The target is Cro protein: MARSEIEVGELYMILKDRKQLASVMIVQGISQRELAKAAGWKSHSYLGRLLRGEKRTLDGDAALRIAHRLGMPVDMLFLTVVSEKTGSEIRSSDTKRGVA

The starting binder is a nanobody, numbered sequentially along its chain: EVQLVESGGGLVQAGGSLRLSCAASGFTSSNYFTYWYRQAPGKQRVVVASIIGGGTTGYSNSVKGRFTISRDNAKNTVYLQMNSLKPEDTAVYYCARLDFYSDGYDAHWGQGTQVTVSS

Here is the predicted structure of the unmutated complex.
Amino acid sequence: MARSEIEVGELYMILKDRKQLASVMIVQGISQRELAKAAGWKSHSYLGRLLRGEKRTLDGDAALRIAHRLGMPVDMLFLTVVSEKTGSEIRSSDTKRGVA
Amino acid sequence: EVQLVESGGGLVQAGGSLRLSCAASGFTSSNYFTYWYRQAPGKQRVVVASIIGGGTTGYSNSVKGRFTISRDNAKNTVYLQMNSLKPEDTAVYYCARLDFYSDGYDAHWGQGTQVTVSS
């Protein structure tokens, strides 16, 4: 059985402000589908959850790709967090990154 | 007809200061977000500062503590005060504005203003 736990010291990202994400998408003319593709996601479902405030977390690779596509410095859009807990459930099961 | 016009760019020595202005005309909304982007030669256009709902400001780490975004609603103008300028701040600076209305939103860009910081 593959483990789904995040190890202590593992990095993840928290979206600082969903309205800022939405507004920059509008300013740049980038659809949810385009941005999800840039993030490496098969669908835009998780991006929709982020925009509605239902989720706030994502892996670092997806966050970097989103920031790059939007021309946003990653630190302006996302907060980098180091996991302090073994077995934290901060990653979404919808990301399908080979973990969880 | 709406317009965004950036001004205040120019040549400045490292360590110097400039204040950029983004003057808006023809807009009727007082509910808007403003972003300052910059584009260095050969690089993608990136956000350096924002002012959004409630007057909340944001900055990239590369400019935090040196740049300040502010808004004067009476003059319909957003400013970017740039202090302690470095050669790596050399870029064309653009303002972008997102206006909210009861039936939607509009996005607009200015034409850009050149900032050159010499060592």
């Amino acid at each position: 059985m593959a483990r789904s736990e995040i190890e202590v010291g593992e990095l993840y990202m928290i979206l600082k402000d969903r309205k800022q994400l939405a507004s920059v998408m509008i300013v740049q003319g980038i659809s949810q589908r385009e941005l999800a593709k840039a993030a490496g996601w098969k669908s835009h479902s998780y991006l929709g959850r982020l925009l509605r405030g239902e989720k706030r977390t994502l892996d670092g690779d997806a966050a970097l790709r989103i920031a790059h596509r939007l021309g946003m410095p990653v630190d302006m859009l996302f907060l980098t967090v180091v996991s302090e807990k073994t077995g934290s459930e901060i990653r979404s099961s919808d990301t399908k990154r080979g973990v969880a | 007809e709406v317009q965004l016009v950036e001004s205040g760019g120019g040549l400045v020595q490292a360590g110097g200061s400039l204040r950029l202005s983004c003057a808006a005309s023809g807009f009727t909304s007082s509910n808007y977000f403003t972003y300052w982007y910059r584009q260095a030669p050969g690089k993608q256009r990136v956000v350096v500062a924002s002012i959004i709902g409630g007057g909340t400001t944001g900055y990239s780490n590369s400019v935090k503590g040196r740049f300040t975004i502010s808004r004067d609603n009476a003059k319909n103008t957003v400013y970017l005060q740039m202090n302690s300028l470095k050669p790596e701040d050399t870029a064309v600076y653009y303002c972008a504005r997102l206006d909210f209305y009861s039936d939607g939103y509009d996005a607009h860009w200015g034409q850009g203003t050149q900032v050159t910081v010499s060592s």

All structures and effects on binding here are computed predictions, not measurements.

The first mutant combines Tyr35→His in the binder's CDR1 loop with Leu98→Val in CDR3. Tyr35 hydrogen-bonds to target Ser23 and rests against Gln20 and Val24 of the same helix, while Leu98 meets target Ser23 and Ile26. The predicted verdict is an improved binder. His35 loses Gln20, but both replacements keep the other contacts, and binder Phe33 gains target Asp17 and Gln20. Smaller side chains may let the helix settle differently, though neither mutation is isolated. Both pass into the incumbent, the best design so far.

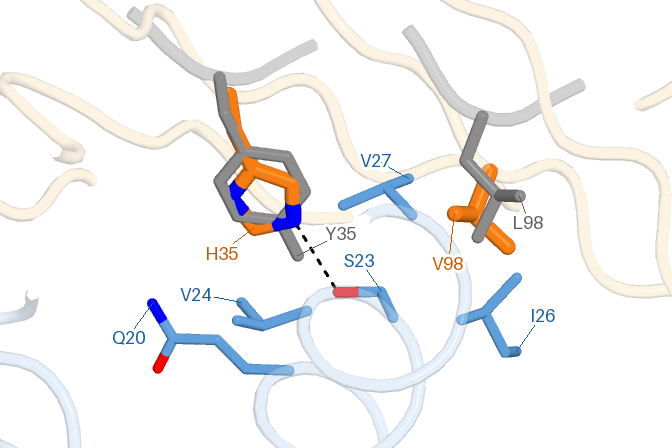
Tyr35→His and Leu98→Val beside target Gln20, Ser23, Val24 and Ile26, with old side chains gray, new ones orange and target residues blue. These views use one predicted model apiece and draw its polar contacts as dashes; the text follows the consensus of the predictions, so the two can differ.

Phe33→Trp and Tyr105→Val replace two rings, the first touching target Asp17, Lys19, Gln20 and Ser23, the second target Ile26. This mutant is predicted to bind about as tightly as the incumbent, which stays. Trp33 keeps only Lys19 and Ser23, and Val105 still reaches Ile26. A hydrogen bond from binder Ser50 to target Gln20 may help offset the losses.

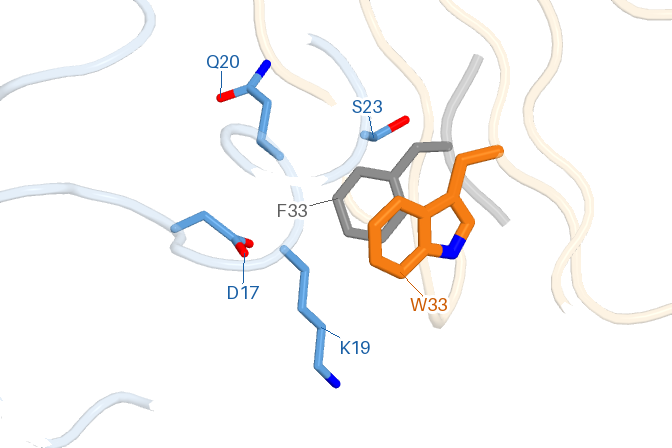
Phe33→Trp with target Asp17, Lys19, Gln20 and Ser23.

Phe33→Gly removes the same CDR1 ring, while His35→Gln alters a partner of target Ser23 and Val24. In the model, the pair is probably indistinguishable from the incumbent, and it is not kept. Gly33 makes no lasting contact, but Gln35 preserves the histidine's interactions. Binder Ser50 again bonds to target Gln20, perhaps compensating.

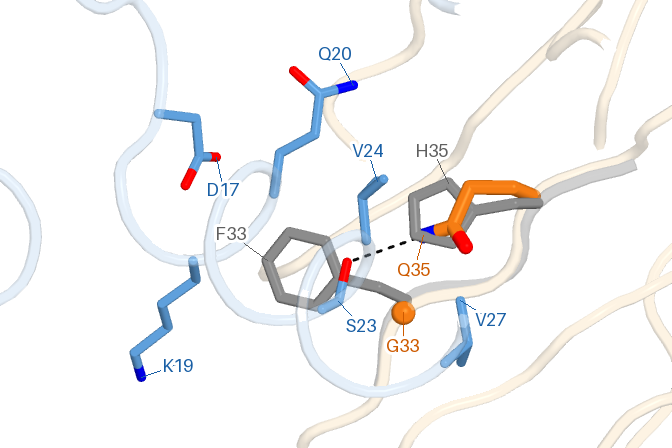
Phe33→Gly and His35→Gln with target Asp17, Gln20, Ser23 and Val24.

Gly58→Thr changes a CDR2 residue that grazes target Met76, and Phe100→Pro removes a CDR3 ring lying against target Lys19, Ser23 and Ile26. The computed verdict is an equivalent binder, so the incumbent stands. Pro100 has no stable contact, while Thr58 hydrogen-bonds to target Gln20. Gain and loss may cancel.

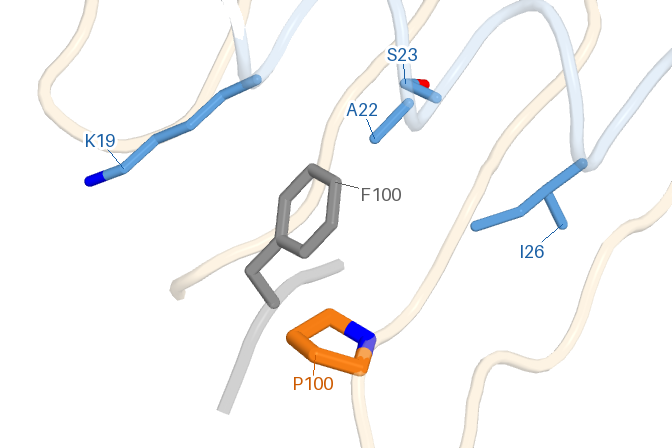
Phe100→Pro with target Lys19, Ala22, Ser23 and Ile26.

Val98→Tyr enlarges a side chain that sits against target Ser23 and Ile26. The mutant is predicted to bind far less tightly than the incumbent. No reliable arrangement of the complex emerges, so new contacts cannot be read. Crowding against the helix is a plausible cause.

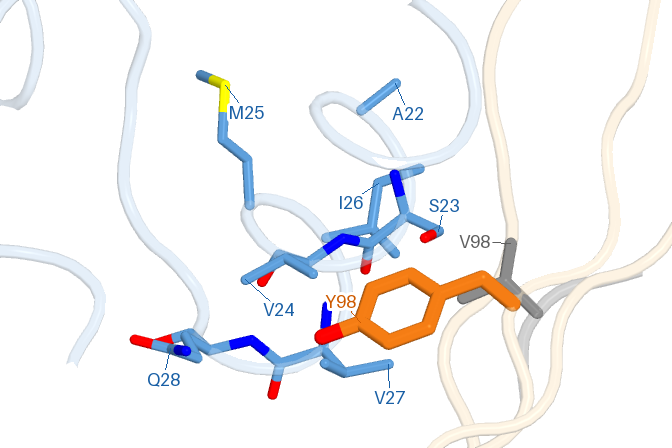
Val98→Tyr laid onto the incumbent's pose, beside target Ala22 through Gln28.

Ile52→Tyr, in CDR2, is paired with Tyr105→Val. Ile52 touches target Asp17 and Gln20, and Tyr105 touches target Ile26. The prediction flags this mutant as probably looser than the incumbent. Tyr52 only brushes Asp17, and although Val105 holds Ile26, binder Val98 and Phe100 lose it. Since Val105 appeared earlier in a neutral pair, suspicion falls tentatively on Tyr52.

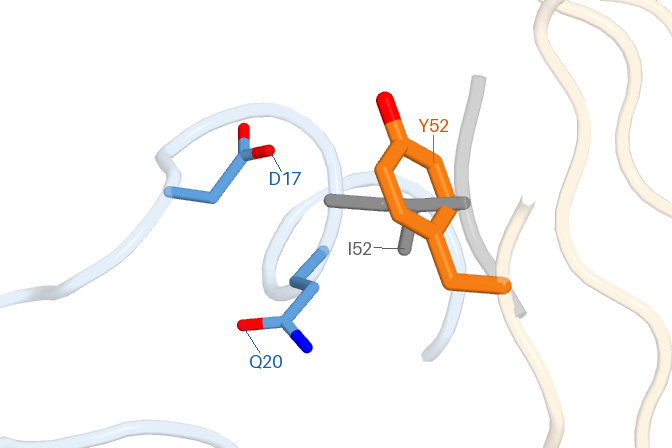
Ile52→Tyr with target Asp17 and Gln20.

Phe33→Gln puts an amide in place of the ring that spans target Asp17, Lys19, Gln20 and Ser23. The predicted verdict is an impaired binder. Gln33 hydrogen-bonds to Ser23 but gives up the broad packing. Ring loss alone may not explain this, since glycine was tolerated alongside Gln35; partly burying a flexible polar group may add a cost.

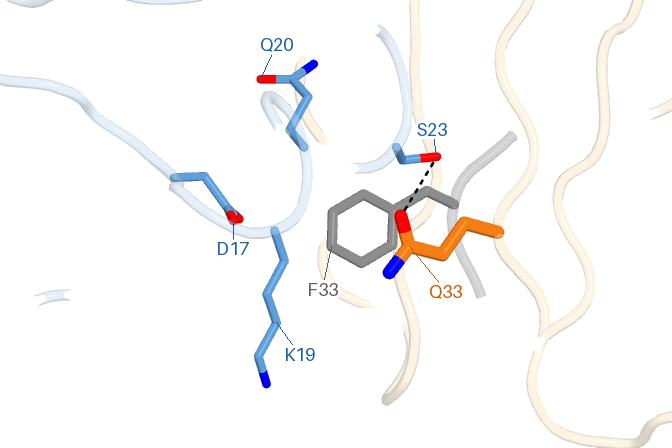
Phe33→Gln with target Asp17, Lys19, Gln20 and Ser23.

Phe100→Arg and Tyr105→Met replace two rings that share target Ile26, the first also touching target Lys19 and Ser23. This mutant is expected to bind less tightly than the incumbent. Met105 retains Ile26, but Arg100 finds no steady partner. Its positive charge may sit poorly near the target lysine.

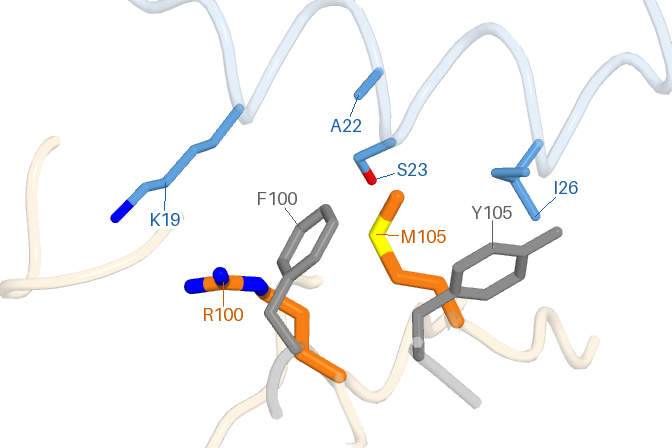
Phe100→Arg and Tyr105→Met with target Lys19, Ala22, Ser23 and Ile26.

Ala107→Leu extends a CDR3 residue that only skims target Ile26. Computed binding is probably indistinguishable from the incumbent's, and alanine stays. Leu107 lies against target Ile26 and Val27, so there appears to be room, but the added contact brings no evident benefit.

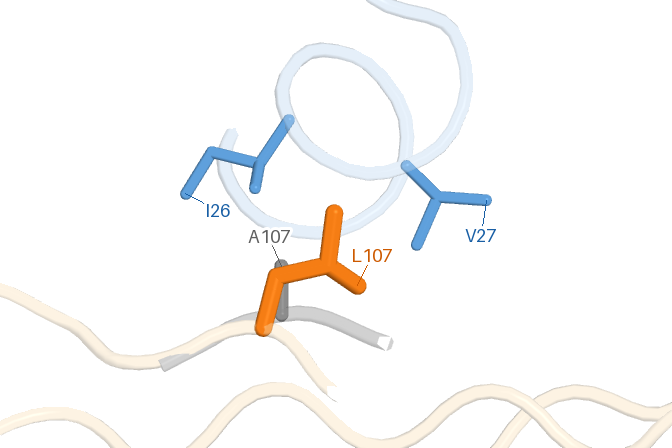
Ala107→Leu with target Ile26 and Val27.

Ala96→Tyr and Phe100→Glu come next. Ala96 abuts target Val27, and Phe100 covers target Lys19, Ser23 and Ile26. The modelled verdict is a severely impaired binder. The complex has no dependable pose. Tyrosine may overfill the alanine's space, or glutamate may suit the ring's site poorly, and the two effects cannot be separated.

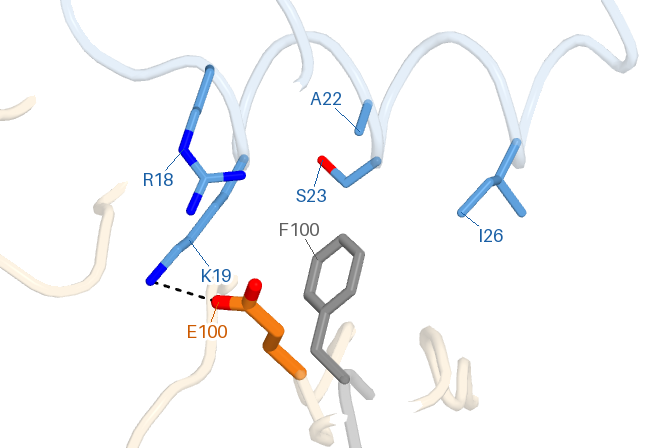
Phe100→Glu with target Lys19, Ala22, Ser23 and Ile26.

Phe33→Tyr adds a hydroxyl to the ring touching target Asp17, Lys19, Gln20 and Ser23. This mutant is predicted to bind more tightly than the incumbent, and replaces it. Tyr33 keeps all that packing and hydrogen-bonds to Asp17. With no other contact changing, the likely reason is a donor placed within reach of the carboxylate at no cost to the ring's fit.

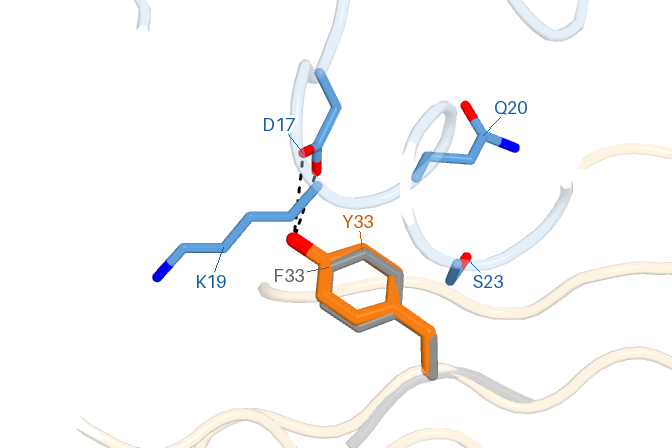
Phe33→Tyr with target Asp17, Lys19, Gln20 and Ser23.

Asn31→Asp alters a residue just grazing target Lys19, and Asp106→Ser one with no regular target contact. The predicted verdict is an equivalent binder, and neither is kept. Asp31 forms a salt bridge with Lys19, while Ser106 stays unengaged. At the interface's edge, water may compete too well for the bridge to matter.

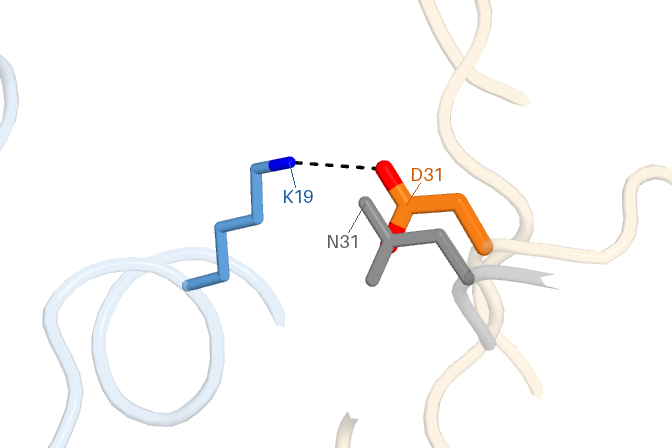
Asn31→Asp with target Lys19.

Ser50→Ile is combined with Phe100→Glu. Ser50 lightly touches target Gln20 and Met76, while Phe100 now covers target Lys19, Ala22, Ser23 and Ile26. The mutant is computed to bind less tightly than the incumbent. Ile50 fits against both neighbours and Glu100 forms a salt bridge with Lys19, but the ring's other contacts vanish, as does the bond from binder Tyr33 to target Asp17. These losses probably outweigh the gains.

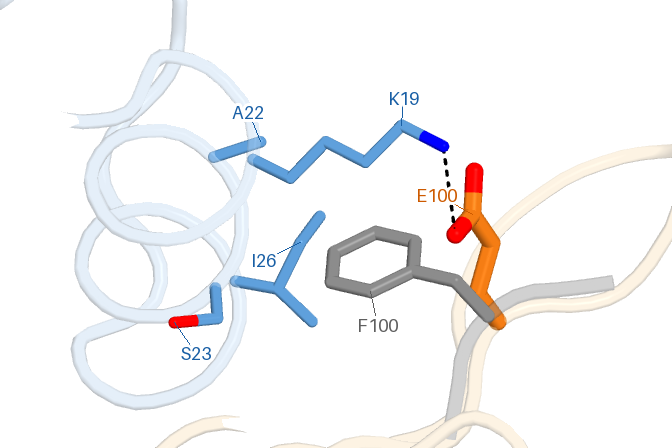
Phe100→Glu with target Lys19, Ala22, Ser23 and Ile26.

Gly53→Arg places a positive charge at a CDR2 position in marginal contact with target Asp17. The model flags it as probably indistinguishable from the incumbent, which is retained. Arg53 makes no persistent contact, suggesting that it stays in solvent instead of pairing with the aspartate.

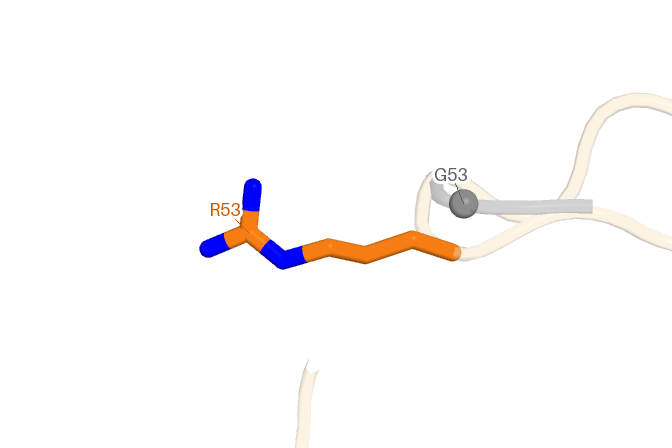
Gly53→Arg, with no target residue close enough to draw.

Phe100→Met and Tyr105→Asn replace the rings covering target Lys19, Ala22, Ser23 and Ile26. The computed verdict is an impaired binder. Asn105 still meets Ile26, but Met100 merely brushes Lys19 and Ala22. Thinner nonpolar coverage of the helix may be responsible, with either mutation contributing.

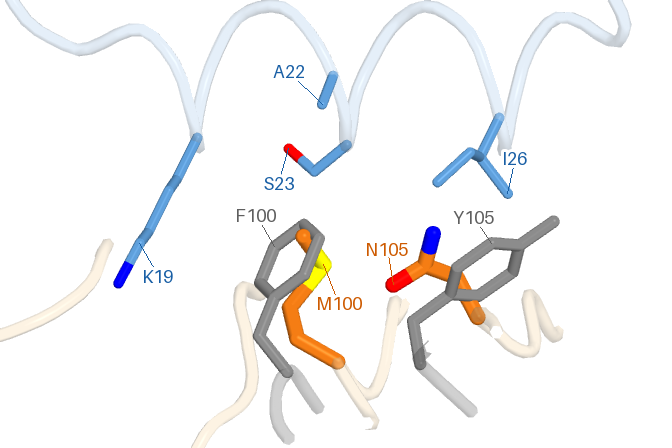
Phe100→Met and Tyr105→Asn with target Lys19, Ala22, Ser23 and Ile26.

His35→Tyr, a return to the starting residue, accompanies Tyr105→Leu. His35 hydrogen-bonds to target Ser23, and Tyr105 touches target Ile26. The mutant is predicted to bind more tightly than the incumbent, and both mutations are carried forward. Tyr35 keeps the bond and adds target Gln20 and Val24, while Leu105 reaches target Ala22 as well as Ile26. The binder's framework residues Gln44, Val46 and Val47 also regain contacts at target His68 and Gly71. Fuller packing probably helps, though neither mutation can claim sole credit, and the earlier gain may not have depended on histidine.

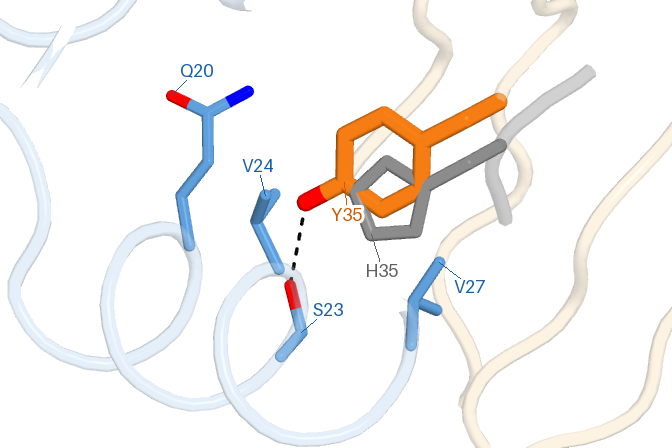
His35→Tyr with target Gln20, Ser23, Val24 and Val27.

Asn31→Asp is now made alone, where the asparagine still scarcely reaches target Lys19. Predicted binding is probably no different from the incumbent's, so asparagine stays. The salt bridge to Lys19 forms again, strengthening the inference that this charge pair adds little.

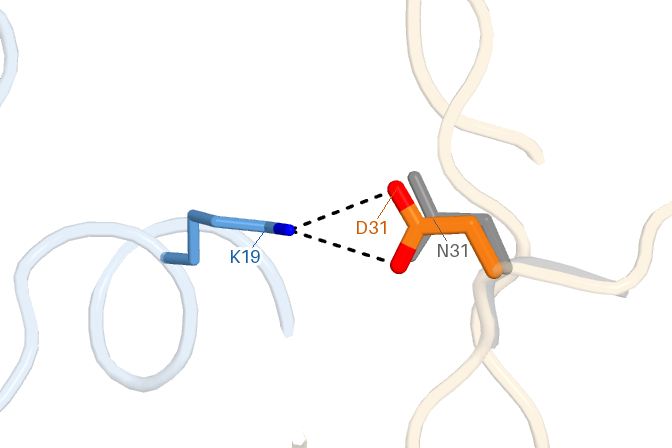
Asn31→Asp with target Lys19.

Tyr33→Arg and Ser50→Arg introduce two positive charges. Tyr33 bonds to target Asp17 and lies along target Lys19 and Gln20, while Ser50 skims target Gln20 and Met76. The predicted verdict is a greatly impaired binder. No trustworthy pose is found. Two long cations may crowd Gln20 and repel each other or Lys19, besides costing the tyrosine's contacts.

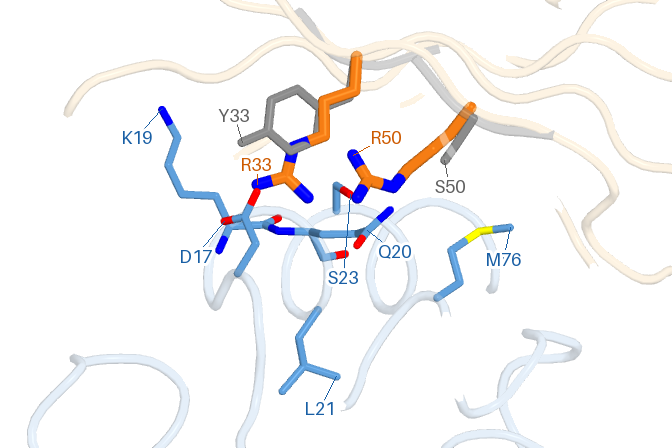
Tyr33→Arg and Ser50→Arg laid onto the incumbent's pose, near target Asp17, Lys19, Gln20 and Met76.

Ile52→Lys joins Val98→Tyr. Ile52 touches target Gln20, and Val98 touches target Ser23 and Val27. The model flags the pair as probably looser than the incumbent. Lys52 forms a salt bridge with target Asp17, and Tyr98 meets target Ser23 and Ile26, but binder Leu105 loses target Ala22. Tyrosine can therefore fit at position 98 in this setting, though perhaps only by displacing its neighbours.

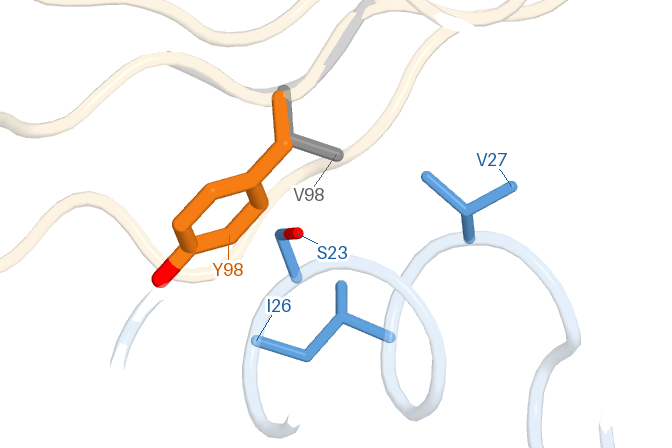
Val98→Tyr with target Ser23, Ile26 and Val27.

The best design carries Phe33→Tyr, Leu98→Val and Tyr105→Leu, and is predicted to bind far better than the start, with a confidently modelled interface: EVQLVESGGGLVQAGGSLRLSCAASGFTSSNYYTYWYRQAPGKQRVVVASIIGGGTTGYSNSVKGRFTISRDNAKNTVYLQMNSLKPEDTAVYYCARVDFYSDGLDAHWGQGTQVTVSS

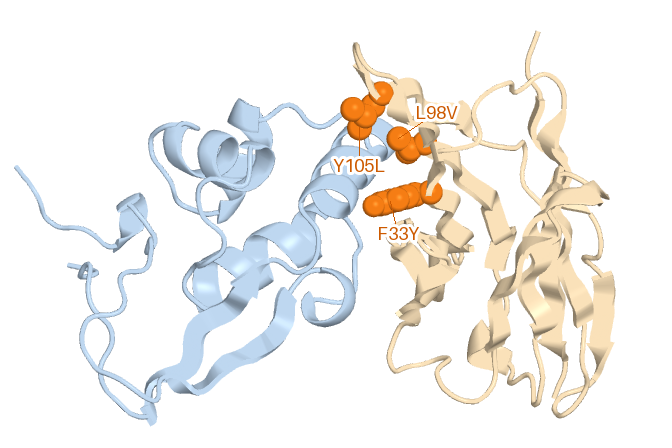
The final complex, with the target pale blue, the binder pale orange and side chains differing from the start as orange spheres.

The predictions favor a binder that covers the target helix from Lys19 to Gln28 with fitted nonpolar surface and well-placed hydrogen bonds. Tyrosine at binder position 33, bonding to target Asp17, has the clearest support. Tyrosine also suits position 35, where every residue tried bonds to target Ser23. Along the helix, the preferred binder residues are Ile52, compact Ala96 and Val98, aromatic Phe100 and aliphatic Leu105, although much of that evidence comes from paired mutations. The unmutated framework completes the interface: Tyr37 and Trp109 hold target Val27, while Gln44, Val46, Val47 and Ser60 engage the target stretch from His68 to Met76.

The predictions disfavor glutamine at binder position 33 and tyrosine at 98, as well as combinations placing tyrosine at 52 or 96, a charge at 100, or arginines at both 33 and 50. No mutant with a newly introduced salt bridge improves predicted binding, so polar contacts look most useful when added to packing that stays intact.